Mutating an antibody against Pasteurella multocida PM0519

The target is PM0519, a small UPF0339 family protein from Pasteurella multocida. The sequence used here is: MALGWYELKLAKDGQFMFNLKAANSQVILTSELYRSRSAAENGIASVQKNGLDEKNFEVRVAKNDKPYFVLKAKNHQEIGRSQYYSSSVSAKKGIVSVTKNAASTVIKDLTNEA

The binder is an antibody Fv, which starts as: VH: EVQLVQSGAEVKKPGESLKISCKGSGYTFTDYKIGWVRQMPGKGLEWMGDIDPKVSKTYYSEKFKVQVTISADKSISTAYLQWSSLKASDTAMYYCARLDTREHYYYDYWGQGTLVTVSS VL: DIVMTQTPLSLSVTPGQPASISCRSSQSLLSDDGRTRLHWYLQKPGQSPQLLIYEASNRFEGVPDRFSGSGSGTDFTLKISRVEAEDVGVYYCMQMVESPFTFGQGTKVEIK

Predicted starting complex, target first:
């Protein structure tokens, strides 16, 4: 299977963030907001390592009753989270998709909103 | 200016309950975690746990997991540390501290401390 | 749990003289994201801890340049190039690589 890629982006407030995309271009993990480019790049490195093991994921249920998941480091830092899913089965498939794509070394720099 | 202001000193007897507070100001409270650190008289610092007030997720040191409850009320930017039944060994200074989760992952600002004295 | 060991536990320094504090960890403090999660704190007498050095070697805002940190992996050092009276207190190293977070035992710095 082809691997997905990371997209490094600027948020509306000028902070940095990244998305992990699967090969079909769907966003499967979205990072927190970072105050610097280097912090966001460090976050990508953390996903590349921690995103390989399903044990590092936690499924949560939002207030709207939709499941989503977070990826955590050993210090409980939340490295990224999913979009909301319609079911826990779909959320678990999303976790598997992250584990298959996290090792990607392809990073597309989209911080061009200058 | 970022500030963490803790509730005042407490003198309690064994078996009594207690809830101490840590109010954050000068920043968006839900953008940071709050940690609690114990310092027994004449001793070093011990991490007790932290809370993410955005999602009410709490992480405990195993040593403290059954001894205390950490909670937060994000509507008033306040974190809490709570005992249901105090022991003399709970006599200590308790600090709250703000955890930067976005870049450096450190405790950058600390409360002034709350001295809890538990004696018969 | 990561054990943090500081040496010495106590230091008596003549004003203007250098001081050096060692912190050793039972395992590497290099995080999965390539950052070293070792921080140094100072607790002055009667005060809360305050952040001095983050990620082994970076001074926190407002910290004088006489404070410096170095080291990697499991072996770290805090140096004060010229100790001043306001530097007295207890210095702690802290790891935040892995929960539970742990401090060293502290190094008490006194003027004598």
């Amino acid at each position: 299977m082809a691997l997905g890629w990371y997209e490094l982006k600027l948020a509306k407030d000028g902070q940095f963030m990244f998305n992990l995309k699967a090969a079909n271009s769907q966003v499967i993990l979205t990072s927190e907001l970072y105050r610097s480019r280097s912090a966001a790049e460090n976050g990508i490195a953390s996903v590349q390592k921690n995103g390989l093991d399903e044990k590092n994921f936690e499924v949560r249920v939002a207030k709207n009753d939709k499941p989503y998941f977070v990826l955590k480091a050993k210090n409980h830092q939340e490295i990224g989270r999913s979009q909301y899913y319609s079911s826990s089965v779909s959320a678990k498939k999303g976790i598997v998709s992250v584990t298959k794509n996290a090792a990607s070394t392809v990073i597309k720099d989209l911080t061009n909103e200058a | 200016e970022v500030q963490l202001v803790q509730s005042g000193a407490e003198v309690k007897k064994p078996g009594e309950s207690l809830k101490i507070s840590c109010k954050g100001s000068g920043y968006t409270f839900t953008d940071y975690k709050i940690g609690w650190v114990r310092q027994m008289p004449g001793k070093g610092l011990e991490w007790m746990g932290d809370i993410d007030p955005k999602v009410s997720k709490t992480y405990y040191s195993e040593k403290f997991k059954v001894q205390v409850t950490i909670s937060a009320d994000k509507s008033i930017s306040t974190a809490y540390l709570q005992w249901s039944s105090l022991k003399a060994s709970d006599t200590a200074m308790y600090y709250c501290a703000r955890l930067d989760t976005r870049e450096h992952y450190y405790y950058d600002y600390w409360g002034q401390g709350t001295l809890v004295t538990v004696s018969s | 749990d990561i054990v943090m060991t500081q040496t010495p536990l106590s230091l008596s320094v003549t004003p203007g003289q250098p001081a050096s504090i060692s912190c050793r960890s039972s395992q590497s403090l290099l995080s999965d994201d390539g950052r070293t999660r070792l921080h140094w704190y100072l607790q002055k007498p009667g005060q809360s801890p305050q952040l001095l050095i983050y990620e082994a070697s970076n001074r926190f805002e407002g910290v004088p340049d006489r404070f410096s940190g170095s080291g990697s992996g499991t072996d770290f050092t805090l140096k004060i190039s010229r100790v001043e009276a306001e530097d007295v207190g207890v210095y702690y190293c802290m790891q935040m690589v892995e929960s539970p977070f742990t401090f060293g035992q502290g190094t008490k710095v006194e003027i004598k």

The site takes in a loop from E32 to S36, a helical face from A39 to N50, a second loop from K74 to E78, and nearby strand residues such as E58 and K72. Target residues carry no prefix, while H: and L: mark the antibody's heavy and light chains, each numbered sequentially. All structures and outcomes here are computed predictions, with no binding measurements behind them. Each mutant is made from, and compared with, the current lead, which at first is the starting design.

H:T101->R + H:H104->G, both in CDR-H3, outperforms the starting design in silico. Position 101 gives up its backbone hydrogen bond to Q77, and position 104 has no lasting contact before or after. Their neighbors gain, however: the H:R102 backbone bonds to Q77, while H:E103 reaches Y34 and the backbone of R35. The pair may help the loop settle differently, and this mutant becomes the current lead.

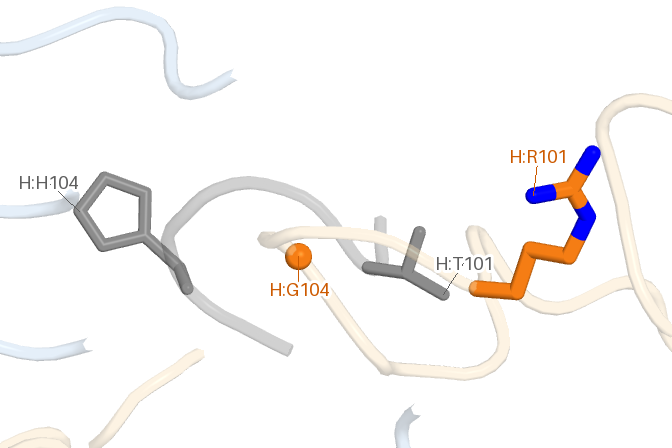
H:T101->R + H:H104->G, with old side chains gray and new ones orange; target residues, blue in close-ups, are too distant to appear here. Throughout, dashed lines are the polar contacts of just the one model drawn; some don't hold up in repeat predictions, and the text doesn't count them.

L:R37->K, in CDR-L1, is predicted to bind about as well as the current lead. Arginine hydrogen-bonds to Q77, whereas the shorter lysine only grazes N75 and Q77. New contacts elsewhere, including a bond from H:R102 to Q15, may compensate. The mutation is not kept.

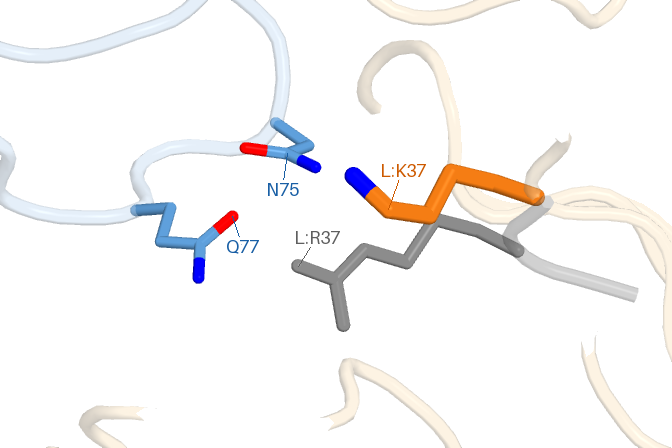
L:R37->K beside target residues N75 and Q77.

L:D32->E, also in CDR-L1, leaves predicted binding essentially unchanged. Aspartate rests against K49 and hydrogen-bonds to N50; glutamate lies against both without that bond. The helix seems to accept either acid near its lysine, and the aspartate stays.

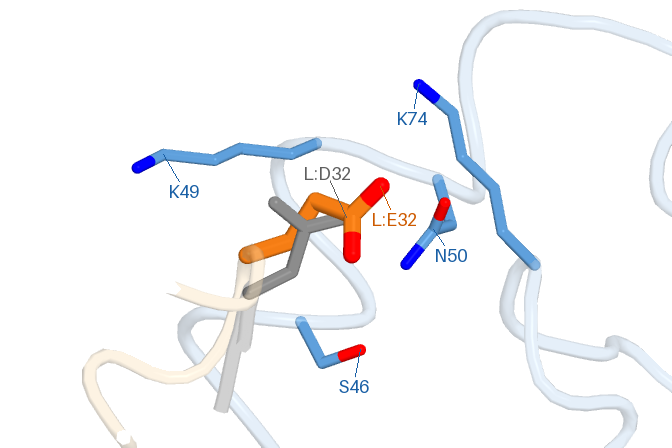
L:D32->E with S46, K49, N50 and K74.

H:Y105->T, in CDR-H3, is predicted to weaken binding. The tyrosine lies against N75 and Q77 and hydrogen-bonds to the N75 backbone. Threonine makes no lasting contact, and the bond from L:R37 to Q77 disappears too. A small side chain apparently cannot span the gap to this loop, so tyrosine is retained.

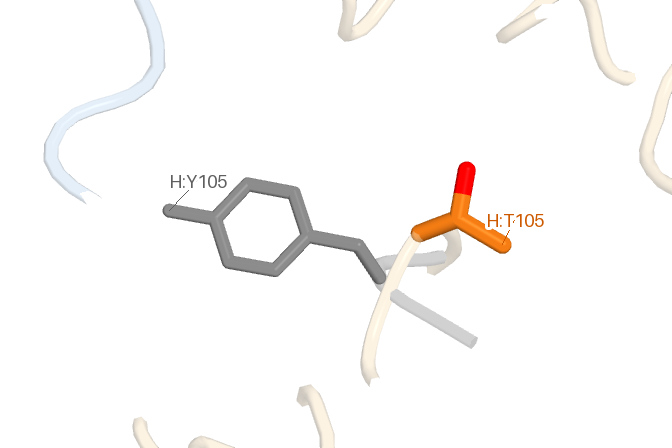
H:Y105->T, with the old binder overlaid on the new pose and no target residue near enough to draw.

H:Y59->N + H:R102->N + L:R37->T is a far poorer predicted binder. In CDR-H2, H:N59 trades the tyrosine's hydrogen bond to K72 for one to H76. H:N102 contacts E32, L33 and Y34 but loses the backbone bond to Q77, and L:T37 lets go of Q77 as well. A looser hold on the second loop may be responsible, though no single mutation can be blamed.

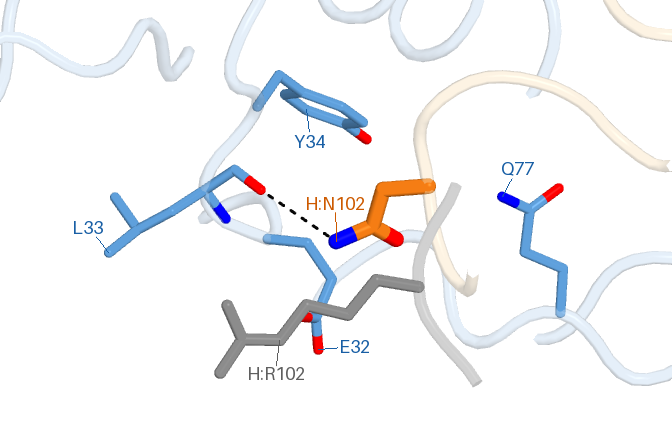
H:R102->N with E32, L33, Y34 and Q77.

H:R101->P + H:R102->K + H:Y105->W underperforms in silico. The backbones at 101 and 102 both bond to Q77, and tryptophan covers N75, H76 and Q77. Missing are the tyrosine's hydrogen bond to N75 and the salt bridge from H:D100 to R35. A larger ring may be no substitute for those polar contacts, but the other mutations, including a stiff proline, could also matter.

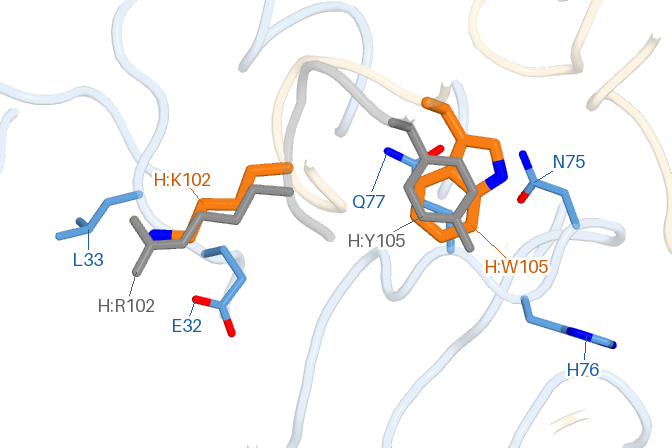
H:Y105->W + H:R102->K with E32, L33, N75, H76 and Q77.

H:E103->D + L:M96->Q performs on a par with the current lead in silico. The shorter acid loses A39 but keeps its salt bridge to R35, although H:D100 loses its own. In CDR-L3, position 96 bonds to N75 through its backbone, which glutamine can do as well as methionine. Neither mutation is carried forward.

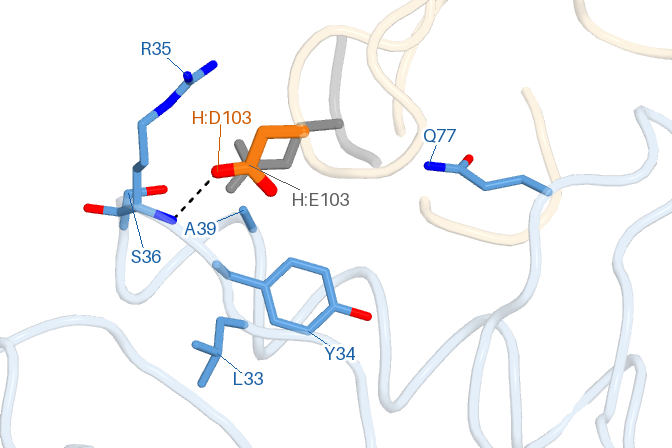
H:E103->D with L33, Y34, R35, S36, A39 and Q77.

With L:D33->Y in CDR-L1, the antibody is predicted to bind worse. Aspartate sits against N42 and S46, and tyrosine adds contact with A45 and a hydrogen bond to Q77. Meanwhile L:D32 loses its bond to N50, and L:S99 leaves H76. The ring may win its contacts by displacing its neighbors, or the lost negative charge may matter.

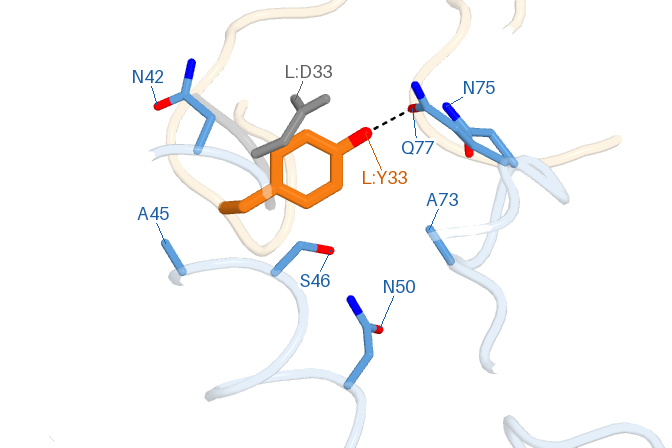
L:D33->Y with nearby target residues, including N42, A45, S46 and Q77.

H:V55->T + H:R102->N + L:F101->Y is a poorer predicted binder. H:V55 only brushes R60 and E78, and threonine has no lasting contact. H:N102 again swaps Q77 for E32 and the L33 backbone, while L:Y101, in CDR-L3, adds a hydrogen bond to the N75 backbone. These look like fair trades, so the contacts do not explain the result.

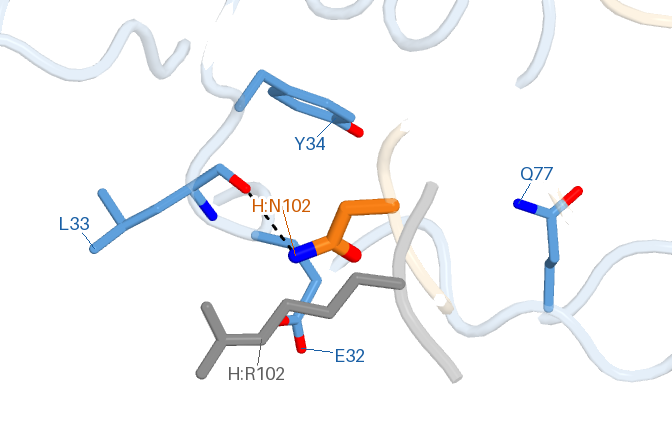
H:R102->N shown against E32, L33, Y34 and Q77.

H:E103->D on its own makes no appreciable difference to predicted binding. This time aspartate only skims R35, giving up the glutamate's salt bridge and backbone bond, while H:R102 picks up a salt bridge to E32 and a bond to the L33 backbone. CDR-H3 seems to have alternative ways of holding this loop. Glutamate stays.

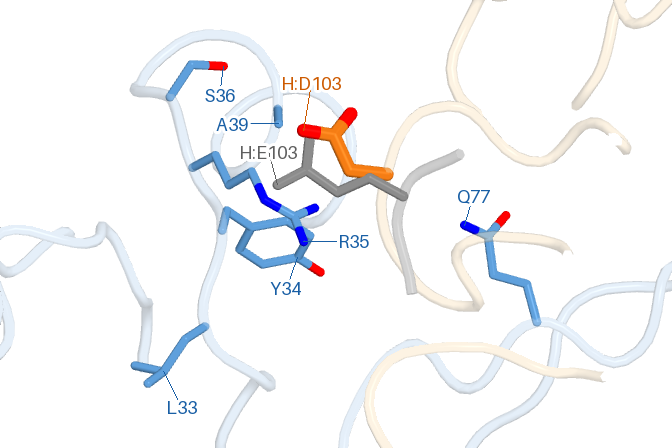
The single mutation H:E103->D with L33 through S36, A39 and Q77.

H:R101->Y + H:E103->W + L:D32->N is predicted to weaken binding greatly. Position 101 remains marginal, and L:N32 shifts from K49 toward S46. Tryptophan lies against Q15 and R35 but cannot replace the glutamate's salt bridge, and H:D100 loses its bridge to R35 as well. Removing acids that face R35 and K49 is a plausible cause, as is crowding from the new rings.

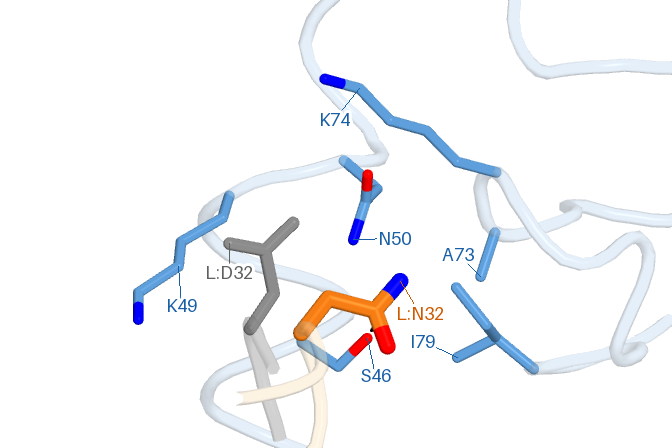
L:D32->N with nearby target residues, including S46, K49 and N50.

H:R101->T + H:G104->H + L:L29->V slightly underperforms in silico. With the original CDR-H3 restored, the backbone bond to Q77 moves from 102 back to 101, H:E103 leaves Y34, and H:K57 loses its salt bridge to E58. Neither H:H104 nor L:V29 holds the target. This fits a benefit from the arginine and glycine pair, though the light-chain mutation blurs the comparison.

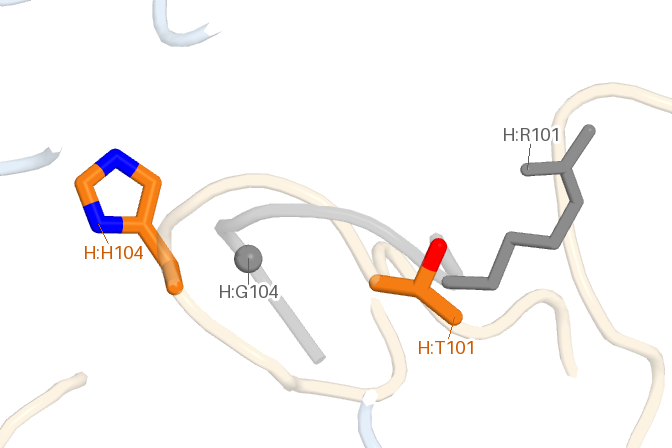
H:R101->T + H:G104->H, with no target residue close enough to show.

H:Y105->D + L:D33->L is predicted to bind far worse. Aspartate at 105 scarcely reaches N75 and Q77, and the bond from L:R37 to Q77 goes, much as it did with threonine. Leucine keeps the contacts with N42 and S46 and adds A45, but removes a charge. Both positions have fared poorly when mutated alone, so both may contribute.

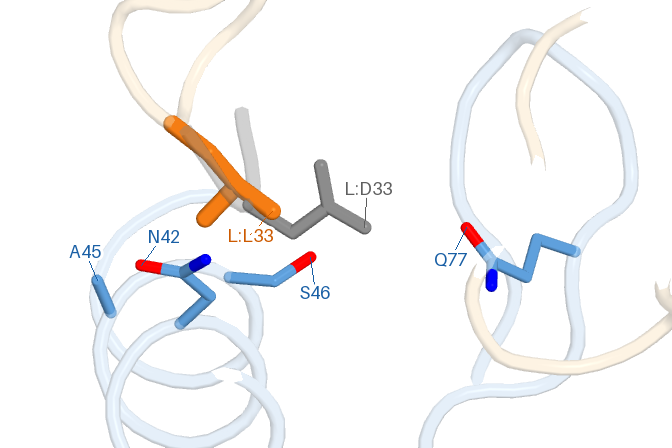
L:D33->L with N42, A45, S46 and Q77.

H:D52->N, in CDR-H2, is predicted to strengthen binding slightly. The aspartate sits close to E78, another negative charge. Asparagine has nearly the same shape but is neutral and makes only glancing contact, so the gain probably comes from relieving repulsion. H:Y105 also gains a bond to the Q77 backbone. This mutant becomes the current lead.

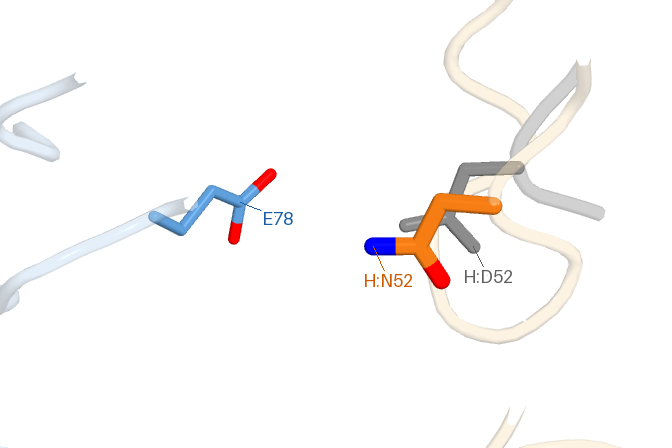
H:D52->N beside E78.

H:R101->Y + H:Y105->N + L:R37->F underperforms by a wide margin in silico. In the current lead, H:R101 forms a salt bridge with E32, which tyrosine exchanges for a backbone bond to Q77. H:N105 still touches Q77 but loses the bonds to the N75 and Q77 backbones, and the phenylalanine side chain cannot hydrogen-bond to Q77. Stripping polar contacts from both target loops likely explains the drop.

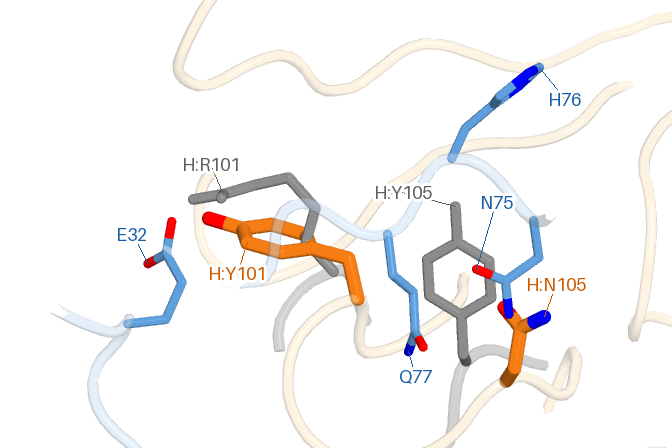
H:Y105->N + H:R101->Y with E32, N75, H76 and Q77.

L:N58->K, in CDR-L2, is neither a better nor a poorer predicted binder. Both residues lack any lasting contact with the target, and new contacts from H:R102 to Q15, L33 and Y34 bring no evident benefit. The mutation is left behind.

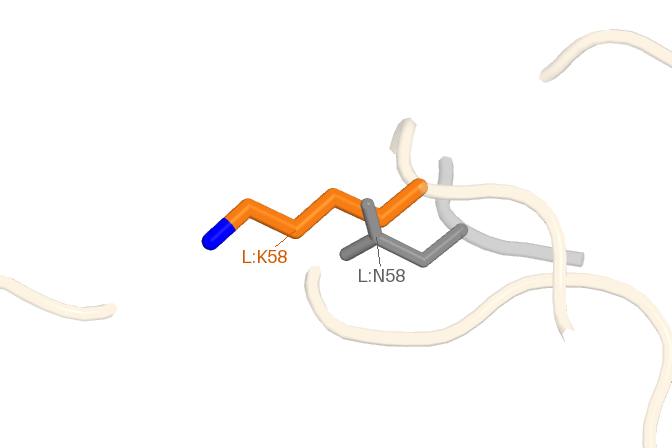
L:N58->K, with no target residue within drawing range.

L:S99->Y, in CDR-L3, is predicted to bind worse. Its backbone bond to K74 survives, and the ring adds contact with N75 and H76, but H:Y59 loses its hydrogen bond to K72. The extra bulk may disturb how the loop sits between the chains, although the contacts offer no clear explanation.

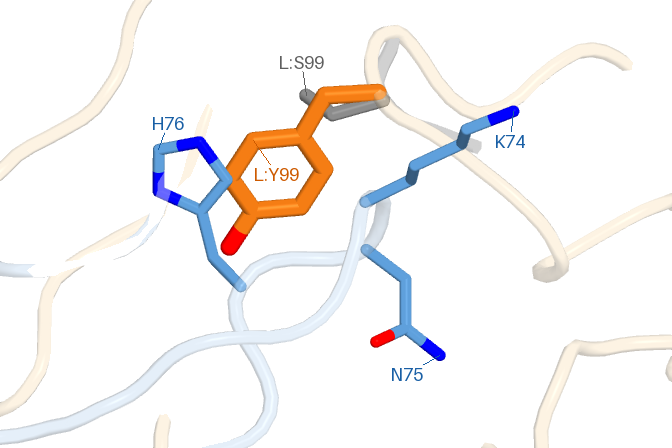
L:S99->Y with K74, N75 and H76.

H:K33->M + H:T58->A + L:M96->D is a better predicted binder. The mutated positions change little: H:M33, in CDR-H1, grazes H76 as the lysine did, H:A58 stays off the target, and L:D96 keeps the backbone bond to N75. Elsewhere, H:W47 and H:D50 close against H76, with H:D50 forming a hydrogen bond, while H:Y59 and L:R37 lose their bonds to K72 and Q77. A snugger seat for H76 may outweigh those losses. All three mutations enter the current lead.

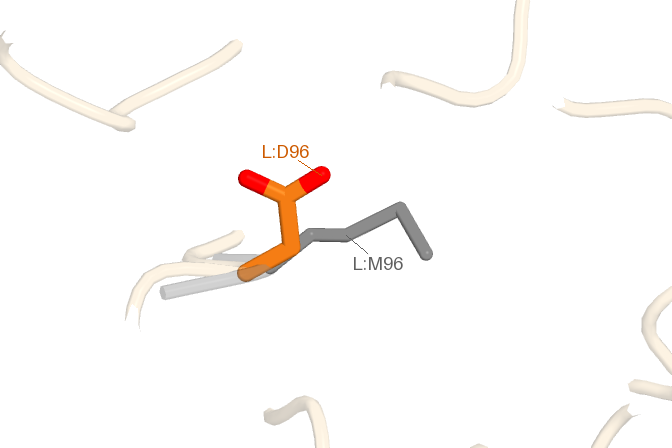
L:M96->D, with no target residue near enough to be drawn.

H:R101->T + L:D96->M is predicted to weaken binding. The backbone bonds to Q77 and N75 persist, but threonine cannot form the salt bridge with E32, and H:W47 and H:D50 lose H76. This suggests that at least one of H:R101 and L:D96 matters beyond its backbone, and both are retained.

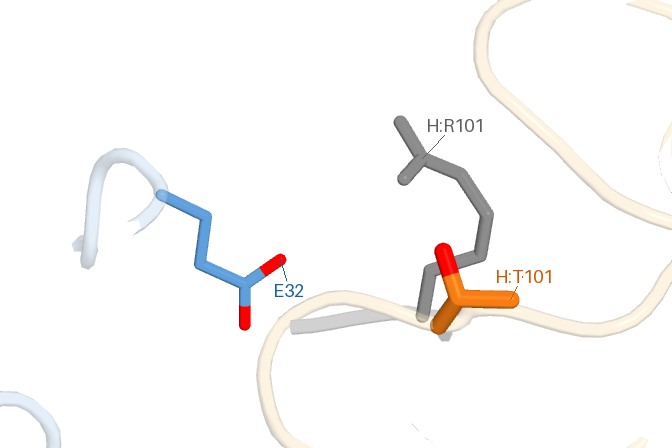
H:R101->T beside E32.

The best design overall carries H:K33->M + H:D52->N + H:T58->A + H:T101->R + H:H104->G + L:M96->D. It is predicted to bind far better than the start, with a confidently modelled interface. Its sequence is: VH: EVQLVQSGAEVKKPGESLKISCKGSGYTFTDYMIGWVRQMPGKGLEWMGDINPKVSKAYYSEKFKVQVTISADKSISTAYLQWSSLKASDTAMYYCARLDRREGYYYDYWGQGTLVTVSS VL: DIVMTQTPLSLSVTPGQPASISCRSSQSLLSDDGRTRLHWYLQKPGQSPQLLIYEASNRFEGVPDRFSGSGSGTDFTLKISRVEAEDVGVYYCMQDVESPFTFGQGTKVEIK

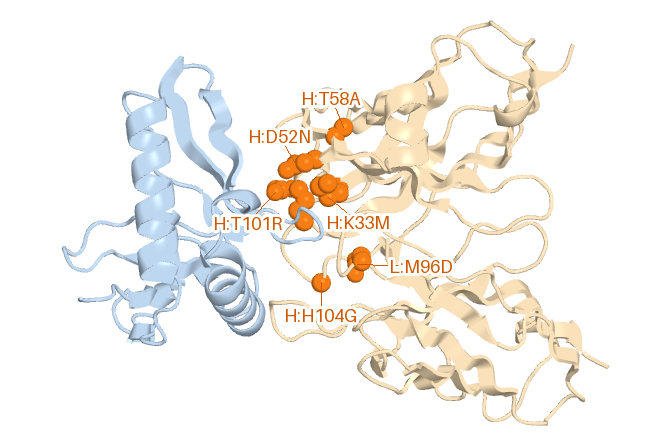
The whole final complex, with the target pale blue, the binder pale orange and side chains that differ from the start as orange spheres.

Above all, the predictions favor a close, polar grip on the target's K74 to Q77 stretch. H:Y105 supplies both a ring to lie on the loop and a hydroxyl for hydrogen bonding. The backbones of H:R101, L:D96 and L:S99 bond to Q77, N75 and K74, while H:W47, H:D50, H:Y59 and L:F101 surround H76.

Around that core, they favor compatible charges: neutral H:N52 beside E78, basic H:R101 and H:K57 facing E32 and E58, and acids near R35 and K49. Either acid serves in place of H:E103 or L:D32. Of the retained mutations, only H:D52->N shows its benefit alone, so the others are best kept in their groups.

The changes to avoid are shrinking H:Y105, putting a bulky ring in place of L:D33 or L:S99, and removing several polar partners of the two target loops at once. Against this target, a side chain that touches more surface can still make a poorer predicted binder.